# Recognition of CbiX by a helical minibinder

The target is the bacterial cobalamin biosynthesis protein CbiX, and the binder is a 66-residue miniprotein. Every structure and outcome here is a computer prediction; nothing has been measured at the bench.

Target sequence: MVWLSRAFLDNEIRQESSMQAILLAAHGSRRAASNDEVRALTTHIAELLGESVPLVDAAFLELAKPSIAEGLESLIQRGATEIQIFPYFLAAGRHVVQDIPAEMAPIIAKYPQVTLRVATHLGANAALPQLIASALQSAP

Starting design: QEEKLSPEEIRNNWDRALYNMNFLIELYKAQTKEAKSEEEYEAIAEEFRELFKAIVEFMYKLLQQQ

Predicted complex (target, then binder):
């Protein structure tokens, strides 16, 4: 029956796969151990988030690889359609306000179909005061 | 374009491109505010002309699929 074949083709539903990713953006350090601590943190974050955010990577403004632009490119090449950049900084200085957005700009132009968002930086996160208070109230 | 996009995909890509263009507009305003010479201002303007052109070309290709 021609109806069935044509109706099946006409009803082919193209479901766009959405893949969320996080890029933890840190300053970078000449000390490799410091950069490795940031990378280990992304592994723990990925474990906490599970399949809802399948990709969590680290990137650095200076002194370590990947750069933020390189990290974004890598996530996009692995299928990310939505990326949250999380600034791993205690203060909203030049790095949060200027340097991270400047690194994003060429990626936005190259991949206009991908959504890049900048999250609230660590130091302004509403959970941080409670985290510190809880740590200070813990008894040895 | 090797594969045709659905009407929903075209609309979604258009909206994402607009969001990204607004991001670039705000960044351009911030960088030109910090410019301290005509040479620095012109370098920023040239860089951003190329970035905006890339987004506009992407959006134009989306319209060609309608």
């Amino acid at each position: 029956m021609v109806w069935l074949s044509r109706a099946f083709l006409d009803n082919e539903i193209r479901q766009e796969s959405s893949m969320q990713a996080i890029l933890l953006a840190a300053h970078g350090s000449r000390r490799a151990a410091s950069n490795d601590e940031v990378r280990a943190l992304t592994t723990h974050i990925a474990e906490l988030l599970g399949e809802s955010v399948p990709l969590v990577d680290a990137a650095f403004l200076e002194l370590a690889k990947p750069s933020i632009a390189e990290g974004l490119e890598s996530l996009i090449q692995r299928g990310a359609t939505e990326i949250q950049i999380f600034p791993y900084f205690l203060a909203a200085g030049r790095h949060v306000v200027q340097d991270i957005p400047a690194e994003m700009a060429p990626i936005i132009a190259k991949y206009p179909q991908v959504t890049l968002r900048v999250a609230t930086h660590l130091g302004a996160n509403a959970a941080l005061p409670q985290l510190i208070a809880s740590a200070l109230q813990s008894a040895p | 374009q090797e594969e045709k996009l659905s009407p929903e995909e075209i609309r979604n890509n258009w909206d994402r491109a607009l969001y990204n263009m607004n991001f670039l507009i705000e960044l351009y305003k911030a960088q030109t505010k910090e410019a301290k010479s005509e040479e620095e201002y012109e370098a920023i303007a040239e860089e951003f002309r190329e970035l905006f052109k890339a987004i506009v070309e992407f959006m134009y290709k989306l319209l060609q699929q309608q």

The design rests two helices on the target. From the first, Phe23, Leu24 and Leu27 cover a target helix between Pro101 and Ile108. Binder Asn20 hydrogen-bonds to the backbone of target Pro112 and Val114, in the loop that follows, while binder Asn13 and Arg16 lie against that loop's Gln113. Binder Tyr19 reaches Thr115 and Arg117 on a target strand. From the second binder helix, Leu51, Ala54, Ile55 and Phe58 span the target surface from Ala105 to Gln113.

Each mutant is compared with the parent sequence, the best design up to that point.

## 1. Positions 16 and 51

Valine in place of Arg16, with isoleucine in place of Leu51, is expected to hurt binding. Position 16 trades target Gln113 for Thr115, and position 51 keeps target Ala109 but gives up Ala105. Binder Asn20 also loses its hydrogen bond to target Val114. Both new side chains branch close to the backbone and may lack reach, though their effects cannot be separated. The parent stays.

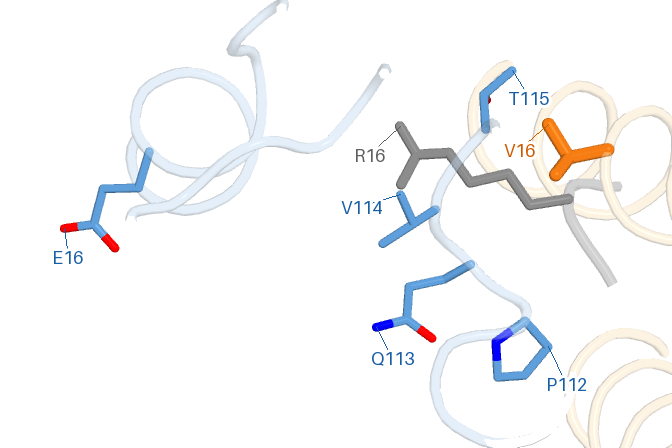
Valine in place of binder Arg16 near target Gln113 and Thr115, with the old side chain gray, the new one orange and target residues blue. Throughout, dashed lines are the polar contacts of just the one model drawn; the text counts only contacts that most of the models share.

## 2. Positions 5 and 34

With arginine in place of Leu5 and leucine in place of Glu34, the expected effect is harmful. Position 5, in a binder loop, makes no lasting target contact either way. Leu34 packs against target Gln98, which the glutamate only grazed. The contacts do not explain the setback, and neither mutation is kept.

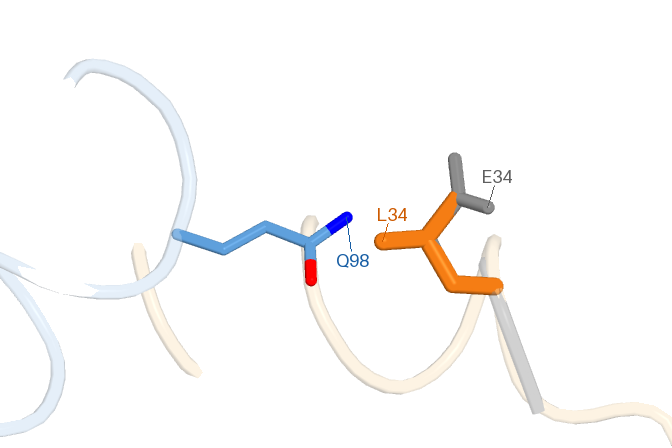
Leucine in place of binder Glu34 beside target Gln98, with the old binder overlaid on the new pose.

## 3. Positions 13 and 55

Tryptophan in place of Asn13, together with valine in place of Ile55, is expected to help. Trp13 meets target Gln113 as asparagine did, but offers a broad ring. The binder shifts, and Val55 touches target Ala109 as well as Pro112. The smaller side chain may let the second helix settle closer, although either mutation could be responsible. Both enter the parent sequence.

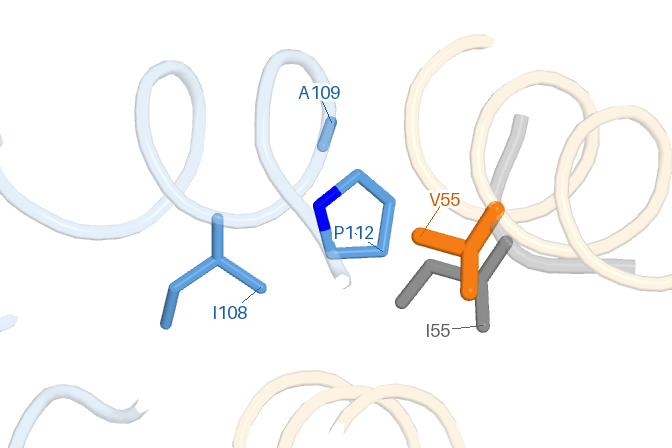
Valine in place of binder Ile55, with target Ile108, Ala109 and Pro112.

## 4. Positions 8 and 16

Tryptophan in place of Glu8 and lysine in place of Arg16 are expected to hurt badly. Neither residue at position 8 engages the target. In the current parent, Arg16 packs against target Gln113 and hydrogen-bonds to its backbone, whereas lysine only brushes the area. As the binder moves, its Ala17 loses a backbone hydrogen bond to target Pro112, and its Tyr19 lets go of the target strand. Lysine keeps the charge but lacks arginine's flat, hydrogen-bonding guanidinium group, a plausible cause that this pair cannot prove. Both are discarded.

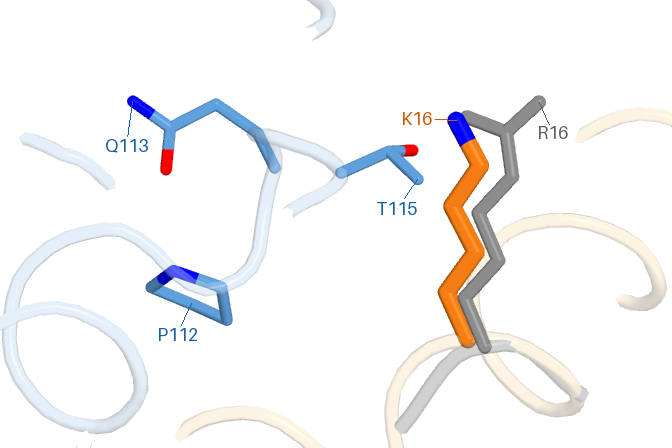
Lysine in place of binder Arg16 near target Pro112, Gln113 and Thr115, with the old binder overlaid on the new pose.

## 5. Position 23

A large setback is expected from tryptophan in place of Phe23. The phenyl ring sits against target Pro101, Met104 and Ile108. Tryptophan keeps these partners and adds Ala105, but the binder changes position. The site probably suits a single ring, and the bulkier indole may disturb the fit around it. Phe23 remains.

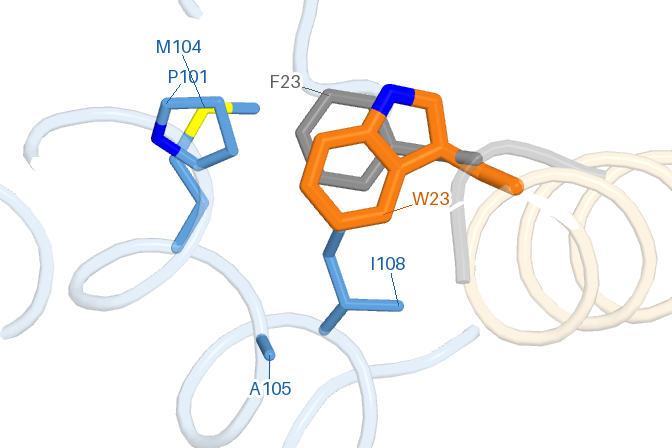
Tryptophan in place of binder Phe23, among target Pro101, Met104, Ala105 and Ile108.

## 6. Positions 31 and 34

Arginine in place of Gln31, combined with leucine in place of Glu34, is expected to hurt severely. Gln31 skims target Ala102, while arginine finds no stable partner. In this parent Glu34 forms a salt bridge with target Arg94, which leucine exchanges for packing against target Gln98. Removing an acid and adding a base near a target arginine may be unfavorable, but Leu34 is never tested alone. The parent is retained.

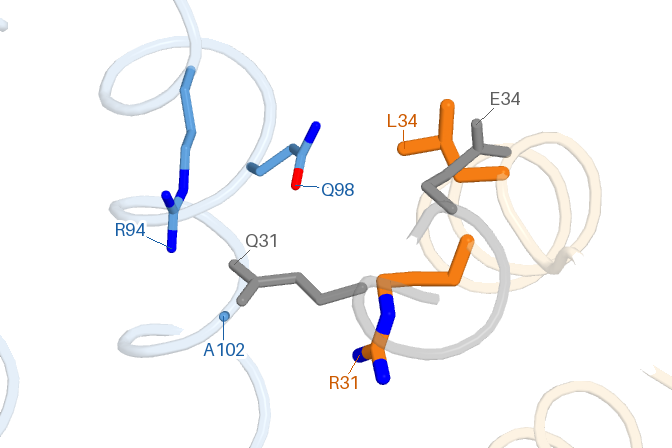
Arginine in place of binder Gln31 and leucine in place of Glu34, with target Arg94, Gln98 and Ala102.

## 7. Position 58

Histidine in place of Phe58 is expected to do great harm. Phenylalanine covers target Pro112 and Gln113, and without it no reliable binding arrangement emerges. Proline rings pair well with aromatic faces, and the smaller, more polar imidazole is presumably a poor substitute. Phe58 is kept.

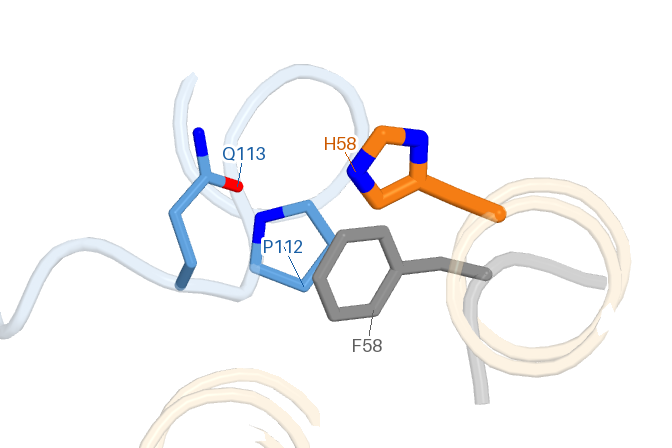
Histidine in place of binder Phe58 near target Pro112 and Gln113, with the mutant overlaid on the parent's pose.

## 8. Position 16

Aspartate in place of Arg16 is expected to hurt greatly, and the mutant cannot be placed on the target with confidence. A short acid can neither reproduce arginine's packing against target Gln113 nor donate a hydrogen bond to its backbone. Alongside the valine and lysine mutants, this suggests that length and hydrogen-bonding geometry both matter. Arg16 stays.

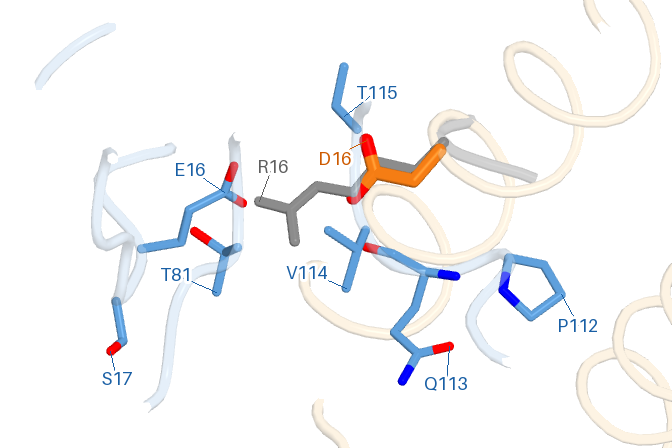
Aspartate in place of binder Arg16 near target Glu16, Ser17, Thr81 and Gln113, with the mutant overlaid on the parent's pose.

## 9. Position 17

With aspartate in place of Ala17, a steep loss is expected. Ala17 lies close enough to target Pro112 for their backbones to hydrogen-bond, and the mutant has no dependable pose. So tight an approach probably leaves little room for a larger side chain, or for the water a carboxylate needs. The alanine is retained.

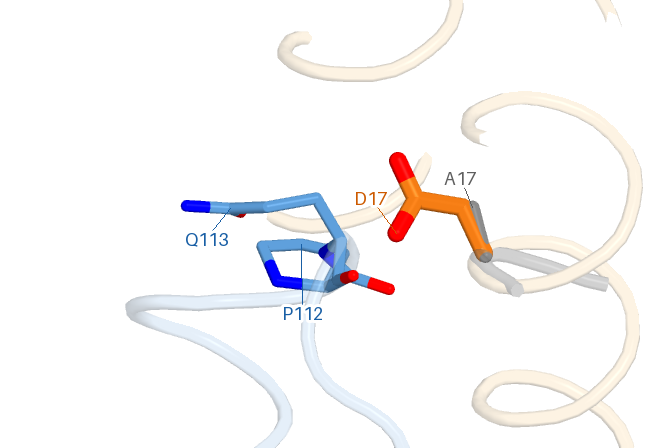
Aspartate in place of binder Ala17 near target Pro112 and Gln113, with the mutant overlaid on the parent's pose.

## 10. Position 19

Glutamate in place of Tyr19 is expected to make little difference. Tyrosine packs against target Thr115 and Arg117 and hydrogen-bonds to the latter. Glutamate replaces all this with a salt bridge to Arg117, apparently an even trade. The parent keeps its tyrosine.

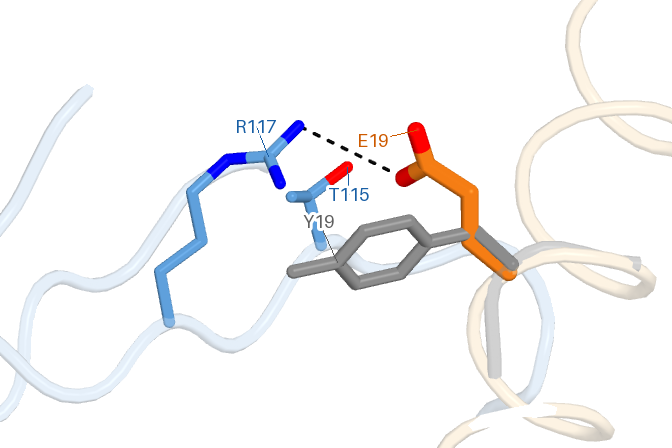
Glutamate in place of binder Tyr19 beside target Thr115 and Arg117, with the old binder overlaid on the new pose.

## 11. Position 51

Methionine in place of Leu51 is expected neither to help nor to hurt. Leucine touches target Ala105 and Ala109; in a shifted pose, methionine also reaches Pro106. The cost of ordering a flexible chain may offset the extra contact. The mutation is not adopted.

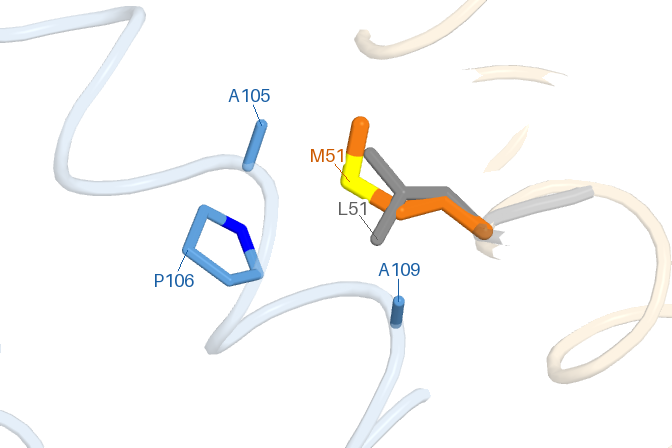
Methionine in place of binder Leu51 over target Ala105, Pro106 and Ala109, with the old binder overlaid on the new pose.

## 12. Position 51

Tyrosine in place of Leu51 is expected to help. The binder shifts, and the ring adds target Pro106 to leucine's Ala105 and Ala109. Methionine has the same partners, so the difference probably lies in shape: a rigid, flat ring can cover a shallow patch of alanine and proline. Tyr51 joins the parent sequence.

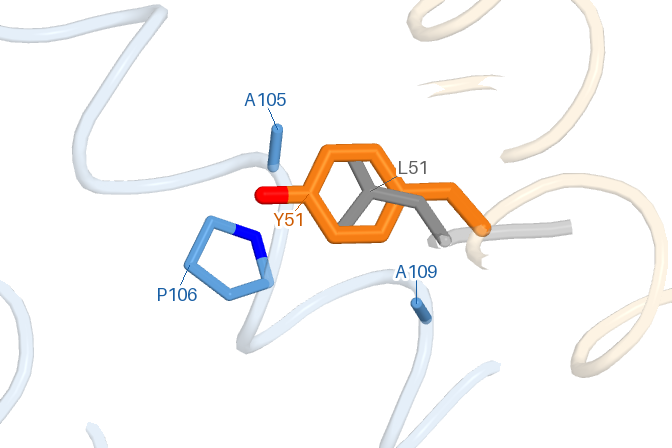
Tyrosine in place of binder Leu51, over target Ala105, Pro106 and Ala109.

## 13. Position 27

A gain is expected from phenylalanine in place of Leu27. Leucine meets only target Pro101, while the ring extends to Ala102. The binder also resettles, so that its Ala17 packs against target Pro112, its Tyr28 meets target Ala105, and its Asn20 gains a hydrogen bond to the backbone of target Leu116. The benefit may therefore be spread along the helix. Phe27 is carried forward.

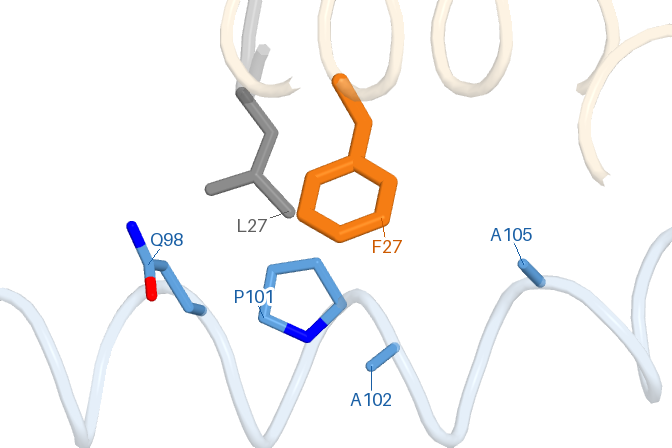
Phenylalanine in place of binder Leu27, with target Gln98, Pro101, Ala102 and Ala105.

## 14. Positions 4 and 8

Arginine in place of both Lys4 and Glu8 leaves expected binding about where it was. Position 4 goes from grazing target Ser5 to grazing target Val2, and position 8 stays out of contact. Added positive charge seems to matter little at this fringe, and the parent stands.

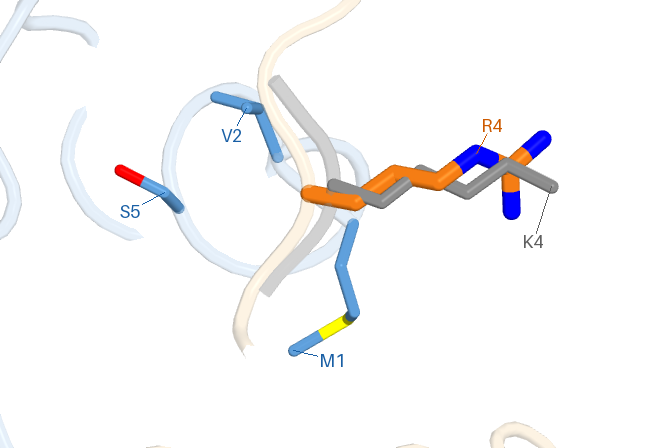
Arginine in place of binder Lys4, near target Met1, Val2 and Ser5.

## 15. Positions 2 and 12

Leucine in place of Glu2, with isoleucine in place of Asn12, is expected to help. Neither original residue holds the target, nor does Leu2, and Ile12 only brushes target Ser17. The binder shifts, and its Arg16 gains a hydrogen bond to the backbone of that serine. These modest changes do not clearly explain the gain or assign it to either mutation. Both pass into the parent sequence.

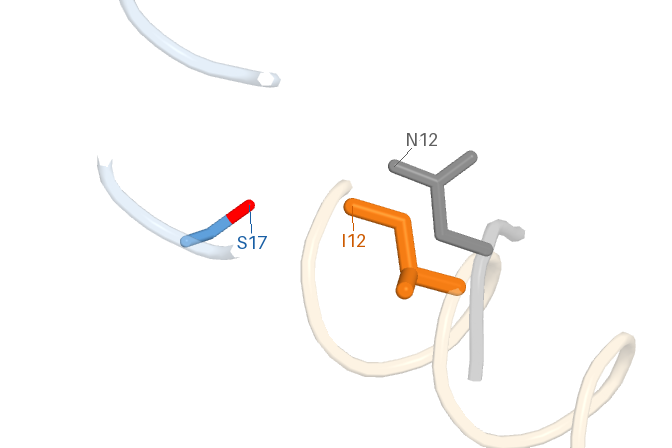
Isoleucine in place of binder Asn12, beside target Ser17.

## 16. Positions 20 and 54

Valine in place of Asn20 and methionine in place of Ala54 are expected to hurt heavily, and no trustworthy complex results. In the parent, Asn20 packs against target Ile108 and hydrogen-bonds to the backbone of Pro112, Val114 and Leu116, while Ala54 sits against target Ala109. Valine's side chain cannot form such bonds, and methionine may crowd the alanine pair. Either could account for the loss, and both are dropped.

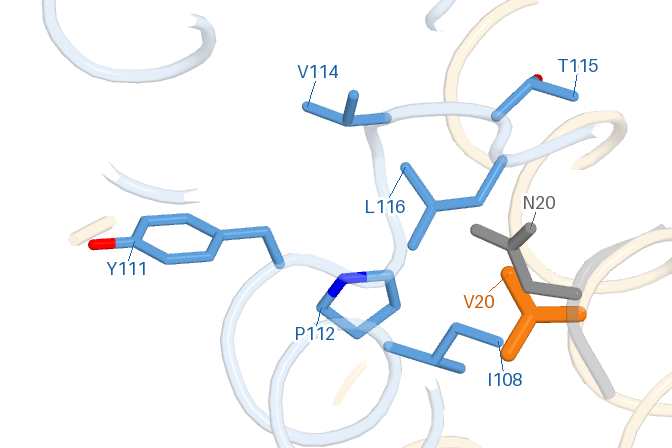
Valine in place of binder Asn20 near target Ile108, Pro112, Val114 and Leu116, with the mutant overlaid on the parent's pose.

## 17. Position 8

No appreciable change is expected from arginine in place of Glu8. Neither side chain makes steady contact with the target. Binder Arg16 loses its hydrogen bond to target Ser17 without evident cost, which suggests that this bond is dispensable. The parent is unchanged.

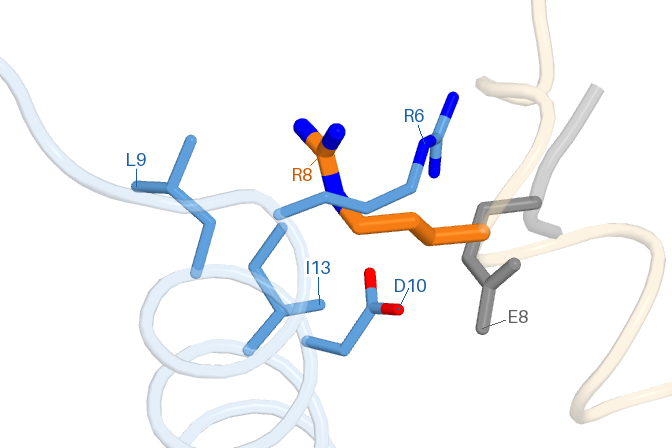
Arginine in place of binder Glu8, with target Arg6, Leu9, Asp10 and Ile13.

## What CbiX asks of a binder

The best design is mutant 15, which differs from the start by Leu2, Ile12, Trp13, Phe27, Tyr51 and Val55. It is predicted to bind far better than the starting design, with a confidently modelled interface.

Final design: QLEKLSPEEIRIWWDRALYNMNFLIEFYKAQTKEAKSEEEYEAIAEEFREYFKAVVEFMYKLLQQQ

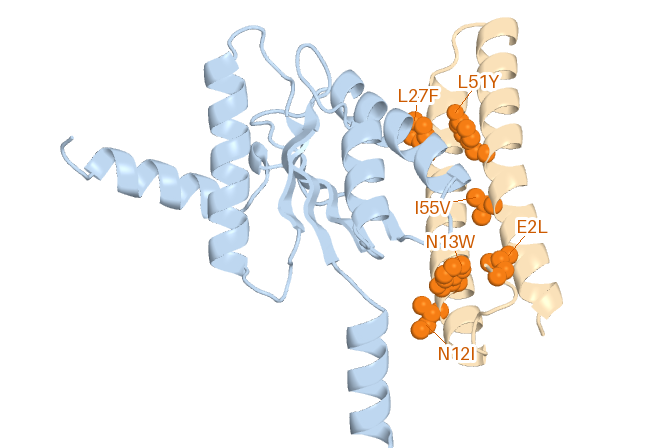
The final complex, with the target pale blue, the binder pale orange and side chains that differ from the start as orange spheres.

Along the target helix from Pro101 to Ala109, the predictions favor aromatic rings of suitable size: phenylalanine at binder positions 23 and 27, and tyrosine at 51. Binder Leu24, Ala54 and Val55 fill in around them, though their individual contributions are untested.

At the target loop around Pro112 and Gln113, they favor phenylalanine at binder position 58, a small alanine at 17 and arginine at 16. Binder Asn20, which bonds to the target backbone here, is best preserved, although it is only changed as part of a pair. Facing target Arg117, binder position 19 accepts tyrosine or glutamate, and positions 4 and 8 tolerate arginine.

The predictions argue against tryptophan at binder position 23, histidine at 58 and aspartate at 16 or 17. They also suggest caution about replacing binder Glu34 with leucine near target Arg94. On this surface, touching more target residues is not enough; the shape of the side chain appears to matter as well.